# Side-chain swaps in a minibinder against an RNA methyltransferase

The target is an RNA methyltransferase from Actinomycetota, or possibly one domain of it.

Target sequence: MAYDKDLAHRIRELLSGEQGVEEKAMFGGLAFLIGGNMALAASGQGGLMVRVHPDDTAKLLSREHVAPMVMAGREMRGWLRVGGAGLATKRQLRLWVNRGTDYAKSLPPKERGYASRRGRRST

The site spans several strands and their neighboring loops. It mixes methionines and aromatic rings with positively charged lysines and arginines.

Starting minibinder, 84 residues: MPKTKKELLEEMREFVLRAFREELKESGYPQDISDGEDRERAFRIMFRFASRELNRLIREGLLSDDDVDMPQLLYDIYDEYENQ

This is the structural model for those sequences.
């Protein structure tokens, strides 16, 4: 598993008071979910992938250090990649983490069908 | 009767998961998927199947780009694959 461990640690510190955070190693990095909804990911190739409302994507792309998240030549509407220079300070990182988590929390929580538990919120 | 968008998305997810499983079997991936590079390759394969199916549904007028958050869909499929 390859991801930016220092960035992941910084994200965990910012999310320490947040309820229902799940981490998942995927996308060449470490994804953070709230209620089963992806909020952001620490990329193994550097930087932060941040989920935003799809309608906000074009507006936020005008910001310094922000690029589209591209997968196999296709821009992922609702997703941004923020370069390390835009995450250098705790304040910079907090603003992007909050943007991603605020959006994820605005979505209905996901359920993975009936089981004796509420999804896999632990581990 | 026409399928709902929810039903179409569920069918798309099931199709992609089945195609992904078959591709992994044919390539021997169960022994390789623990490697970060093999995981990234598997993700790109899954994305290719999902993109092809989504594009077909859009072309047929059944879904739009806004009906699917692709990274979330891939997480959902990958999570199901890992936990089966």
């Amino acid at each position: 598993m390859a991801y930016d461990k220092d960035l992941a640690h910084r994200i965990r510190e910012l999310l320490s008071g947040e309820q229902g955070v799940e981490e998942k190693a995927m996308f060449g990095g470490l994804a953070f979910l709230i209620g089963g909804n992806m909020a952001l990911a620490a990329s193994g190739q550097g930087g932060l992938m941040v989920r935003v409302h799809p309608d906000d994507t074009a507006k936020l792309l005008s910001r310094e250090h922000v690029a589209p998240m591209v997968m196999a030549g296709r821009e992922m509407r609702g997703w941004l990649r923020v370069g390390g220079a835009g995450l250098a300070t705790k304040r910079q990182l907090r603003l992007w983490v909050n943007r991603g988590t605020d959006y994820a929390k605005s979505l209905p929580p996901k359920e993975r069908g009936y089981a004796s538990r509420r999804g896999r919120r632990s581990t | 009767m026409p399928k709902t968008k929810k039903e179409l998305l569920e069918e798309m997810r099931e199709f992609v998961l089945r195609a992904f499983r078959e591709e992994l079997k044919e390539s021997g991936y169960p022994q390789d998927i623990s490697d970060g590079e093999d995981r990234e390759r598997a993700f790109r394969i899954m994305f290719r199947f999902a993109s092809r199916e989504l594009n077909r549904l859009i072309r047929e007028g059944l879904l739009s780009d806004d009906d699917v958050d692709m990274p979330q869909l891939l997480y959902d499929i990958y999570d199901e694959y890992e936990n089966q």

The binder's helix 3 lays M70, P71, L74 and Y75 against the target's nonpolar side chains, while Q72 makes hydrogen bonds and D76 and E82 pair with lysines. Helix 2 and the acidic loop after it supply further contacts.

Every structure and binding outcome here comes from computation, and none from experiment. Each mutant is compared with the parent, meaning the best design so far.

## 1. Q72E

Predicted affinity is lower with Q72E. In helix 3 of the parent, Q72 hydrogen-bonds to the target's R51 and to the backbone of G36 and M38, and rests against K110. Glutamate instead forms salt bridges with the target's R51, K110 and R112. An amide can both donate and accept hydrogen bonds, whereas a carboxylate only accepts, so the added charge probably fails to repay the lost backbone bonds. Q72 stays.

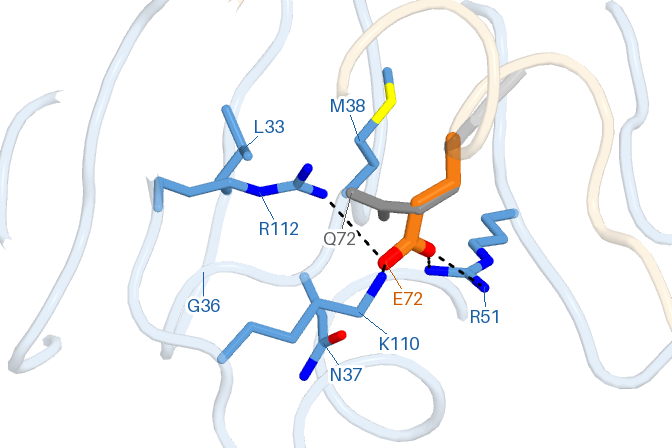
Q72E, with the old side chain in gray, the new one in orange and target residues, including G36, M38, R51 and K110, in blue. Here and below, any dashes link polar atoms that lie close in one sampled model; the discussion ignores those that don't recur across predictions.

## 2. S51E

The swap S51E is predicted to be neutral. Serine, on helix 2, only grazes the target's R74, and the longer glutamate reaches it to make a salt bridge. The attraction may be offset by the cost of pulling water away from both charges. The parent is unchanged.

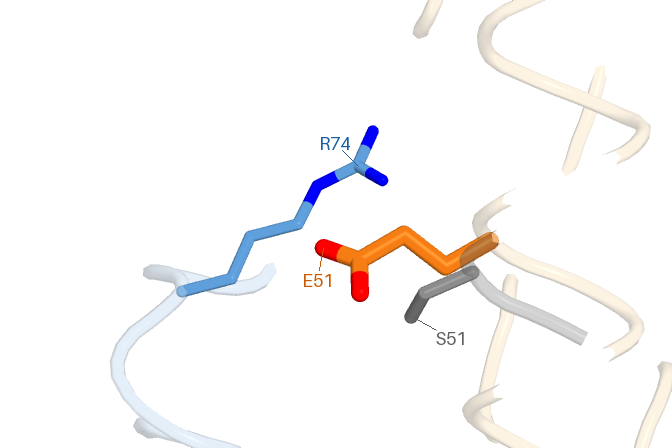
S51E beside the target's R74.

## 3. E82R

With E82R, predicted affinity is about the same. E82, near the end of helix 3, forms a salt bridge with the target's K24, and arginine puts a like charge there instead. Elsewhere, the binder's R39 gains a hydrogen bond to the backbone of the target's A25. Either the bridge is worth little or the new bond compensates. The swap is not kept.

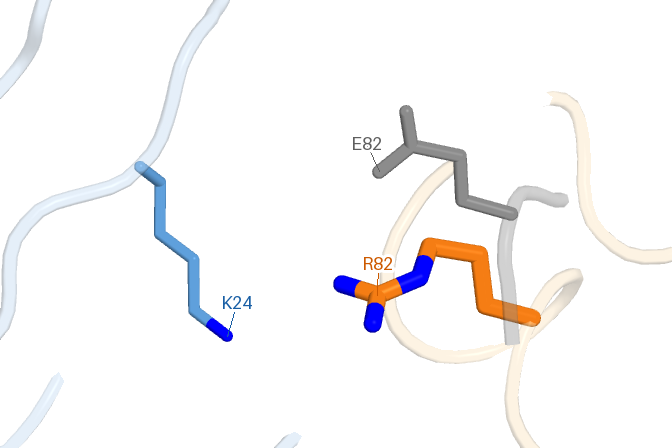
E82R beside the target's K24.

## 4. Q72Y

The Q72Y mutant is predicted to bind far worse. It cannot be placed reliably on the target, so there are no new contacts to examine. A plausible reading is that a bulky, rigid ring does not fit where glutamine bonds to the target's G36, M38 and R51. The parent keeps its glutamine.

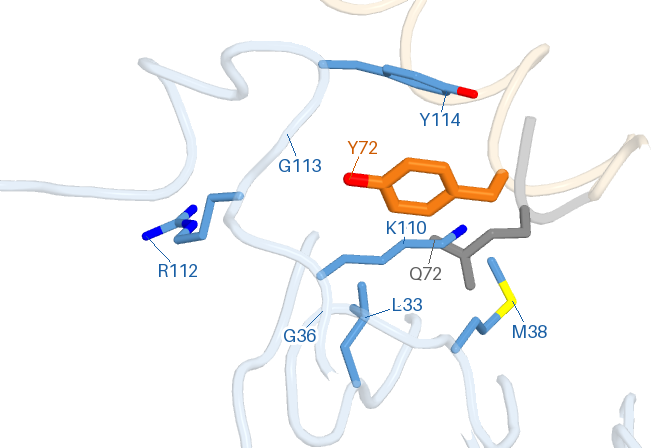
Q72Y with target residues including G36, M38, K110 and Y114.

## 5. Q72S/Y75I

Together, Q72S and Y75I are expected to reduce affinity. Serine makes none of glutamine's hydrogen bonds and only brushes the target's R51, W79 and K110. One helical turn along, Y75 lies against the target's K24, M26, L33 and M38, whereas isoleucine meets F27 and M38.

The binder also loses the salt bridge from D66 to the target's R77 and the contact from L74 to the target's F27. Both smaller side chains probably fill the site less well, but their effects cannot be separated. Neither is kept.

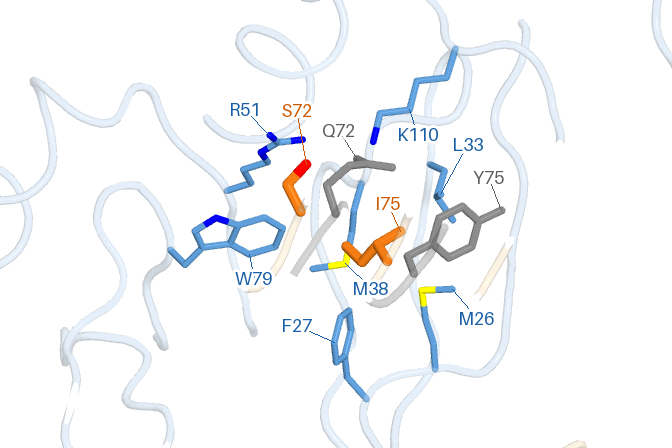
Q72S/Y75I with target residues including M26, F27, M38 and R51.

## 6. D76E

D76E leaves predicted affinity essentially unchanged. Either acid at this helix 3 position forms a salt bridge with the target's K110, whose flexible side chain can presumably accommodate the extra methylene. The parent retains D76.

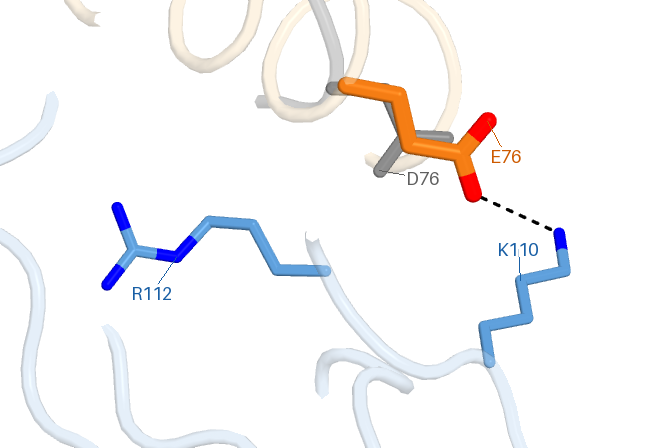
D76E near the target's K110 and R112.

## 7. F47L/N55M

The pair F47L/N55M, both on helix 2, is level with the parent by the score. F47 touches the target's M71, A72 and R74, and leucine keeps M71 and A72. Position 55 has only a glancing contact with the target's R74 before and after. A smaller nonpolar side chain seems adequate at 47, at least in this pairing. Neither swap goes forward.

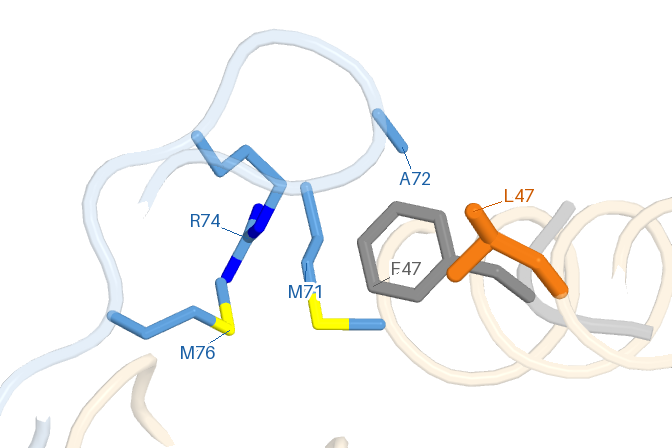
F47L with the target's M71, A72, R74 and M76.

## 8. M70A/Y75W

Predicted affinity is much lower for M70A/Y75W, and no trustworthy bound arrangement emerges. In the parent, M70 lies against the target's M76, and Y75 sits among the target's K24, M26, L33 and M38. Alanine may leave a gap, and tryptophan may be too broad for the tyrosine's place. Either or both could be responsible, and both are dropped.

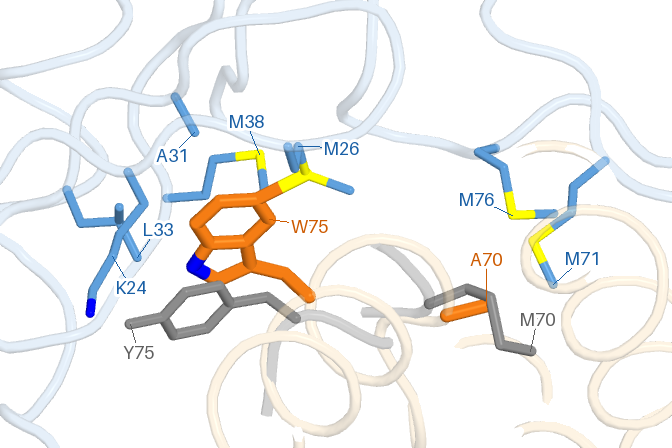
M70A/Y75W with target residues including K24, M26, L33, M38 and M76.

## 9. P71D

P71D is predicted to be strongly deleterious. The proline, near the start of helix 3, nestles against the target's M76 and W79, while the mutant's complex is too uncertain to interpret. Burying a carboxylate against nonpolar groups is generally costly, and that is a likely explanation here. P71 remains.

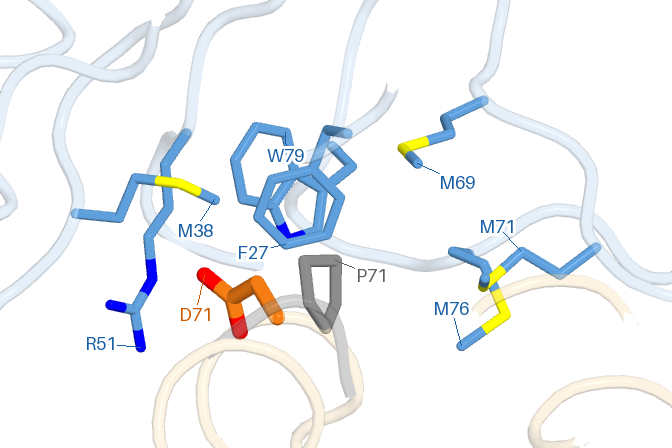
P71D with target residues including F27, M69, M71, M76 and W79.

## 10. E82I

The E82I mutant is predicted to bind about as well as the parent. Isoleucine gives up the salt bridge to the target's K24 and finds no lasting contact of its own. Since both reversing and removing the charge are tolerated, this bridge appears to contribute little. E82 is left in place.

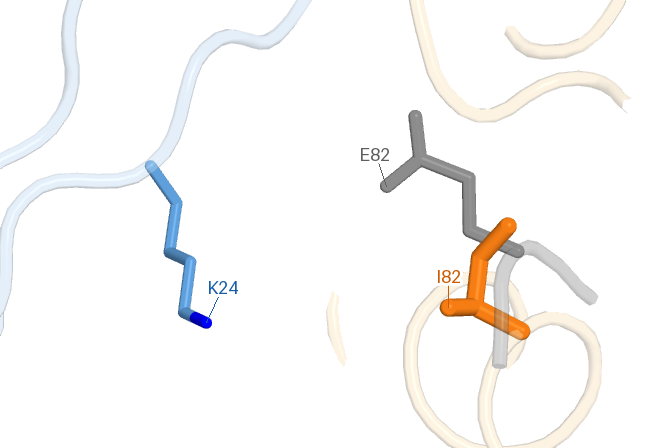
E82I near the target's K24.

## 11. F43Q

Predicted affinity is higher with F43Q. The phenylalanine, on helix 2, scarcely reaches the target's F27. Glutamine lies against the target's M26 and hydrogen-bonds to the backbone of F27. Meanwhile, the binder's I58 gains contact with the target's R74, and E40 loses its bond to the backbone of the target's G28.

Even beside nonpolar side chains, exposed backbone offers polar partners, which may be why an amide suits this spot better than a ring. This mutant becomes the parent.

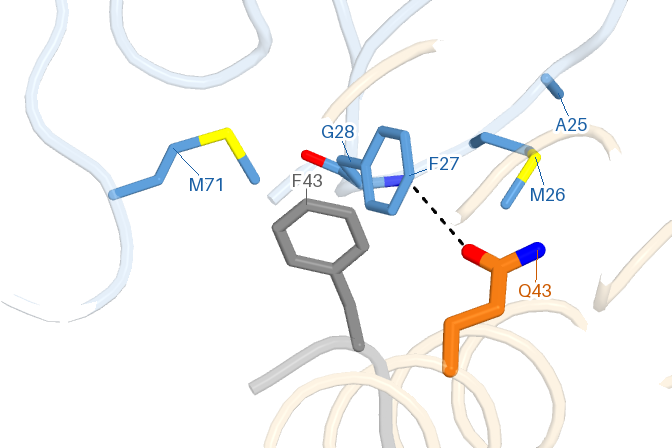
F43Q with target residues including A25, M26, F27 and G28.

## 12. Q72E/D76E

The double mutant Q72E/D76E is inferior by the score. E72 forms salt bridges with the target's R51 and K110 but lacks glutamine's bonds to the backbone of G36 and M38. E76 keeps the bridge to the target's K110 and loses the contact that D76 has with the target's Y114 in this parent. The earlier single swaps point to Q72E as the likelier cause. Neither is adopted.

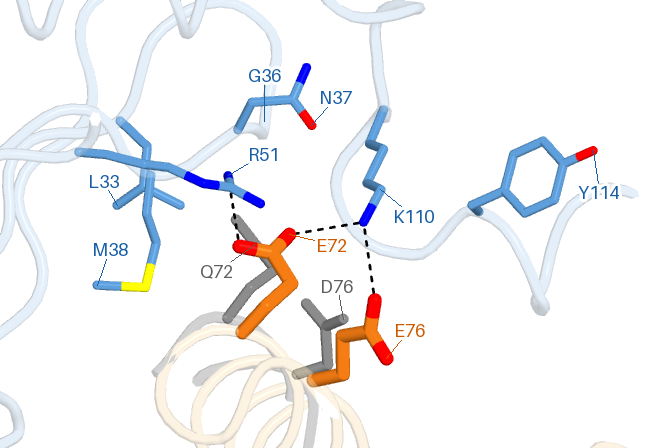
Q72E/D76E with target residues including G36, M38, R51, K110 and Y114.

## 13. S64T/Y78W

Combining S64T with Y78W is expected to enhance affinity. Position 64, in the loop, has no persistent contact with the target as either residue. At 78, on helix 3, both rings lie against the target's M26. The binder's Y75 also recovers its starting contact with the target's M38, which the parent lacks.

Methionine pairs well with aromatic rings, so the broader tryptophan may cover M26 better, but an indirect effect of threonine cannot be excluded. Both swaps join F43Q in the parent.

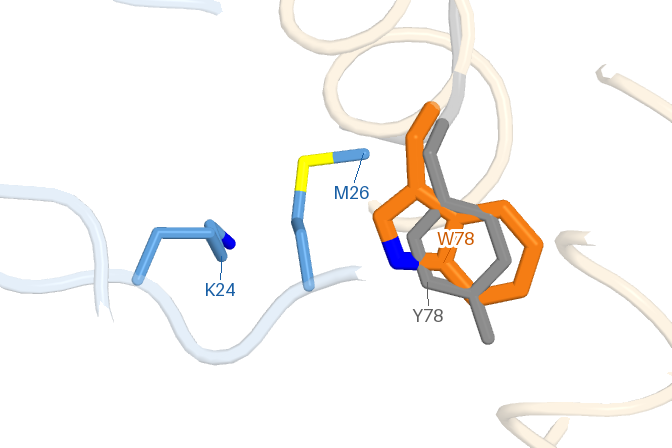
Y78W with the target's K24 and M26.

## 14. D65E

D65E is expected to have little effect on affinity. This loop residue keeps its salt bridge with the target's R74, and the longer glutamate also lies along the arginine. The extra contact brings no evident gain, so the parent stands.

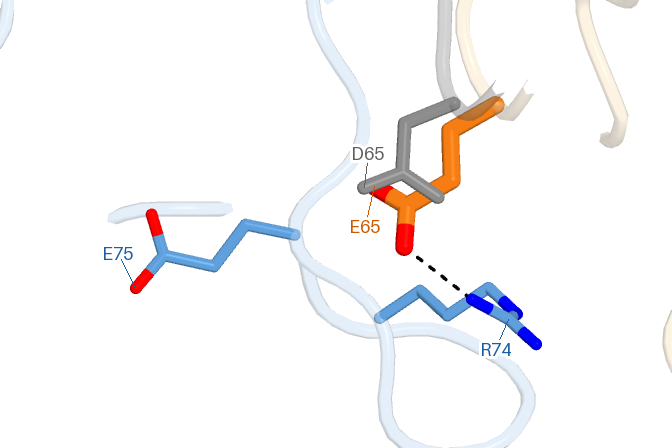
D65E near the target's R74 and E75.

## 15. M46Q/I58N/Q72D

The triple mutant M46Q/I58N/Q72D is predicted to bind far worse. On helix 2, position 46 stays at the margin of the interface, while N58 loses isoleucine's contact with the target's R74. D72 forms salt bridges with the target's R51 and K110 but makes no bonds to the backbone of G36 or M38.

Other contacts shift too: the target's F27 loses the binder's Q43 and F47 and gains P71, and the binder's S51 hydrogen-bonds to the target's R74. Q72D is a reasonable suspect given the other results at 72, though it is never tested alone. All three are discarded.

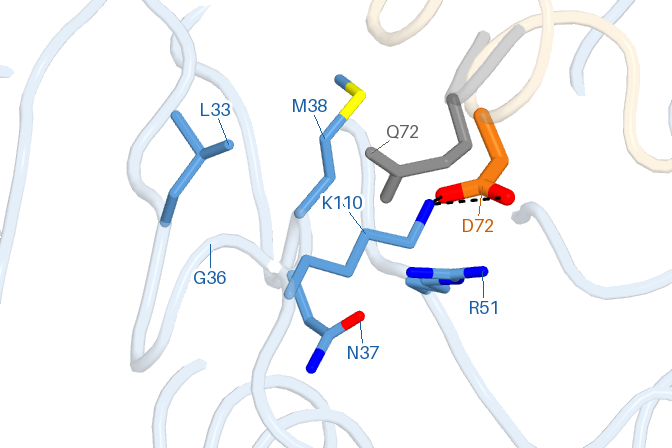
Q72D with target residues including G36, M38, R51 and K110.

## 16. F20L/D65E/D79R

The combination F20L/D65E/D79R is predicted to be beneficial. Position 20, on helix 1, has no stable target contact before or after. E65 again lies along the target's R74 and keeps its salt bridge. On helix 3, D79 pairs with the target's K24, whereas R79 only skims the target's Y114.

The target's F27 gains contact with the binder's P71 but loses both its contact and its backbone bond with Q43. The binder's R39 now rests on the target's A25 instead of hydrogen-bonding to it. These contacts do not clearly explain the gain, and D65E alone is predicted to be neutral. All three swaps enter the parent.

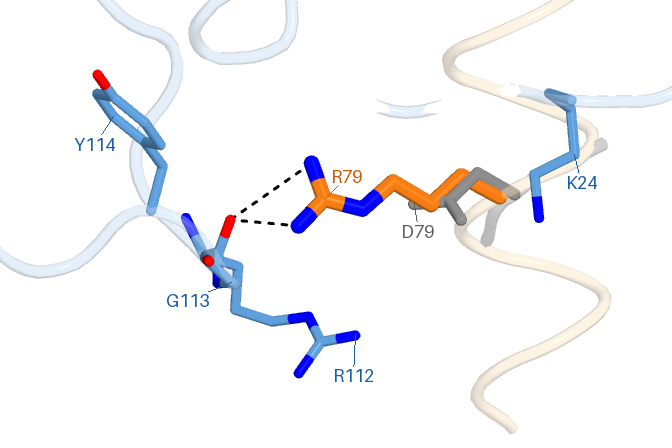
D79R with the target's K24, R112, G113 and Y114.

## 17. E37R

E37R makes no appreciable difference to predicted affinity. Neither side chain at this helix 2 position holds a contact with the target, which probably explains why reversing the charge is tolerated. The swap is not kept.

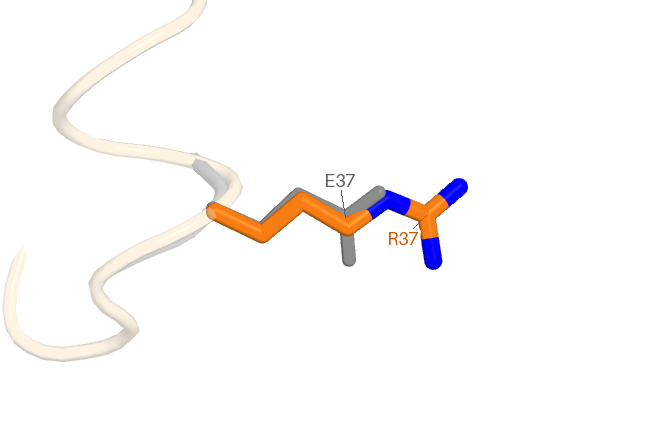
E37R, with no target residue near enough to be drawn.

## The final design

The best design is mutant 16, which carries F20L/F43Q/S64T/D65E/Y78W/D79R. It is predicted to bind far better than the start, and its interface is modelled with confidence.

Final sequence: MPKTKKELLEEMREFVLRALREELKESGYPQDISDGEDRERAQRIMFRFASRELNRLIREGLLTEDDVDMPQLLYDIWREYENQ

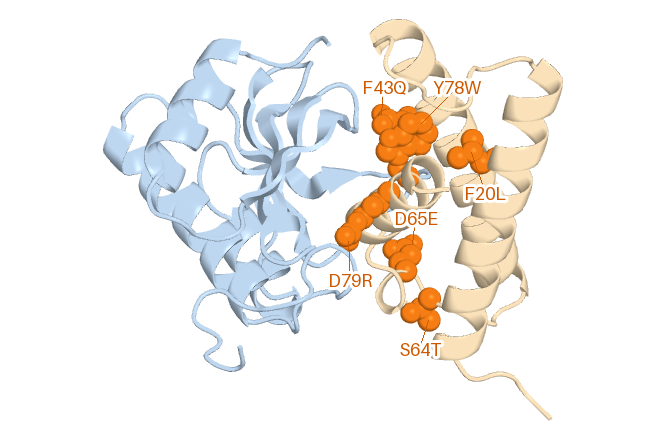
The final complex, with the target in pale blue, the binder in pale orange and side chains that differ from the start as orange spheres.

## What this target wants from a binder

The predictions favor an interface centered on the binder's helix 3. Glutamine is preferred at 72, where it bonds to the target's R51 and the backbone of G36 and M38. Around it, the binder's M70, P71, L74, Y75 and W78 cover the target's methionine-rich surface with nonpolar and aromatic side chains, and Y75 also hydrogen-bonds to the target's E22. Of these five, only P71 is tested alone, and L74 is never varied.

On helix 2, the predictions favor glutamine over phenylalanine at 43, where it finally touches the target's M26 and bonds to the backbone of A25. Acids at binder positions 65, 69 and 76 pair with the target's R74, R51 and K110, respectively. Either acid serves at 65 and 76, while 69 is untested. Positions 37, 51 and 82 tolerate the swaps tried.

The predictions argue against a carboxylate at 71 and against replacing Q72, even when new salt bridges result. They also suggest caution with resizing Y75 or trimming M70, though that evidence comes from paired swaps. Despite the site's many positive charges, well-fitted nonpolar contacts and backbone hydrogen bonds appear to count for more than additional ion pairs.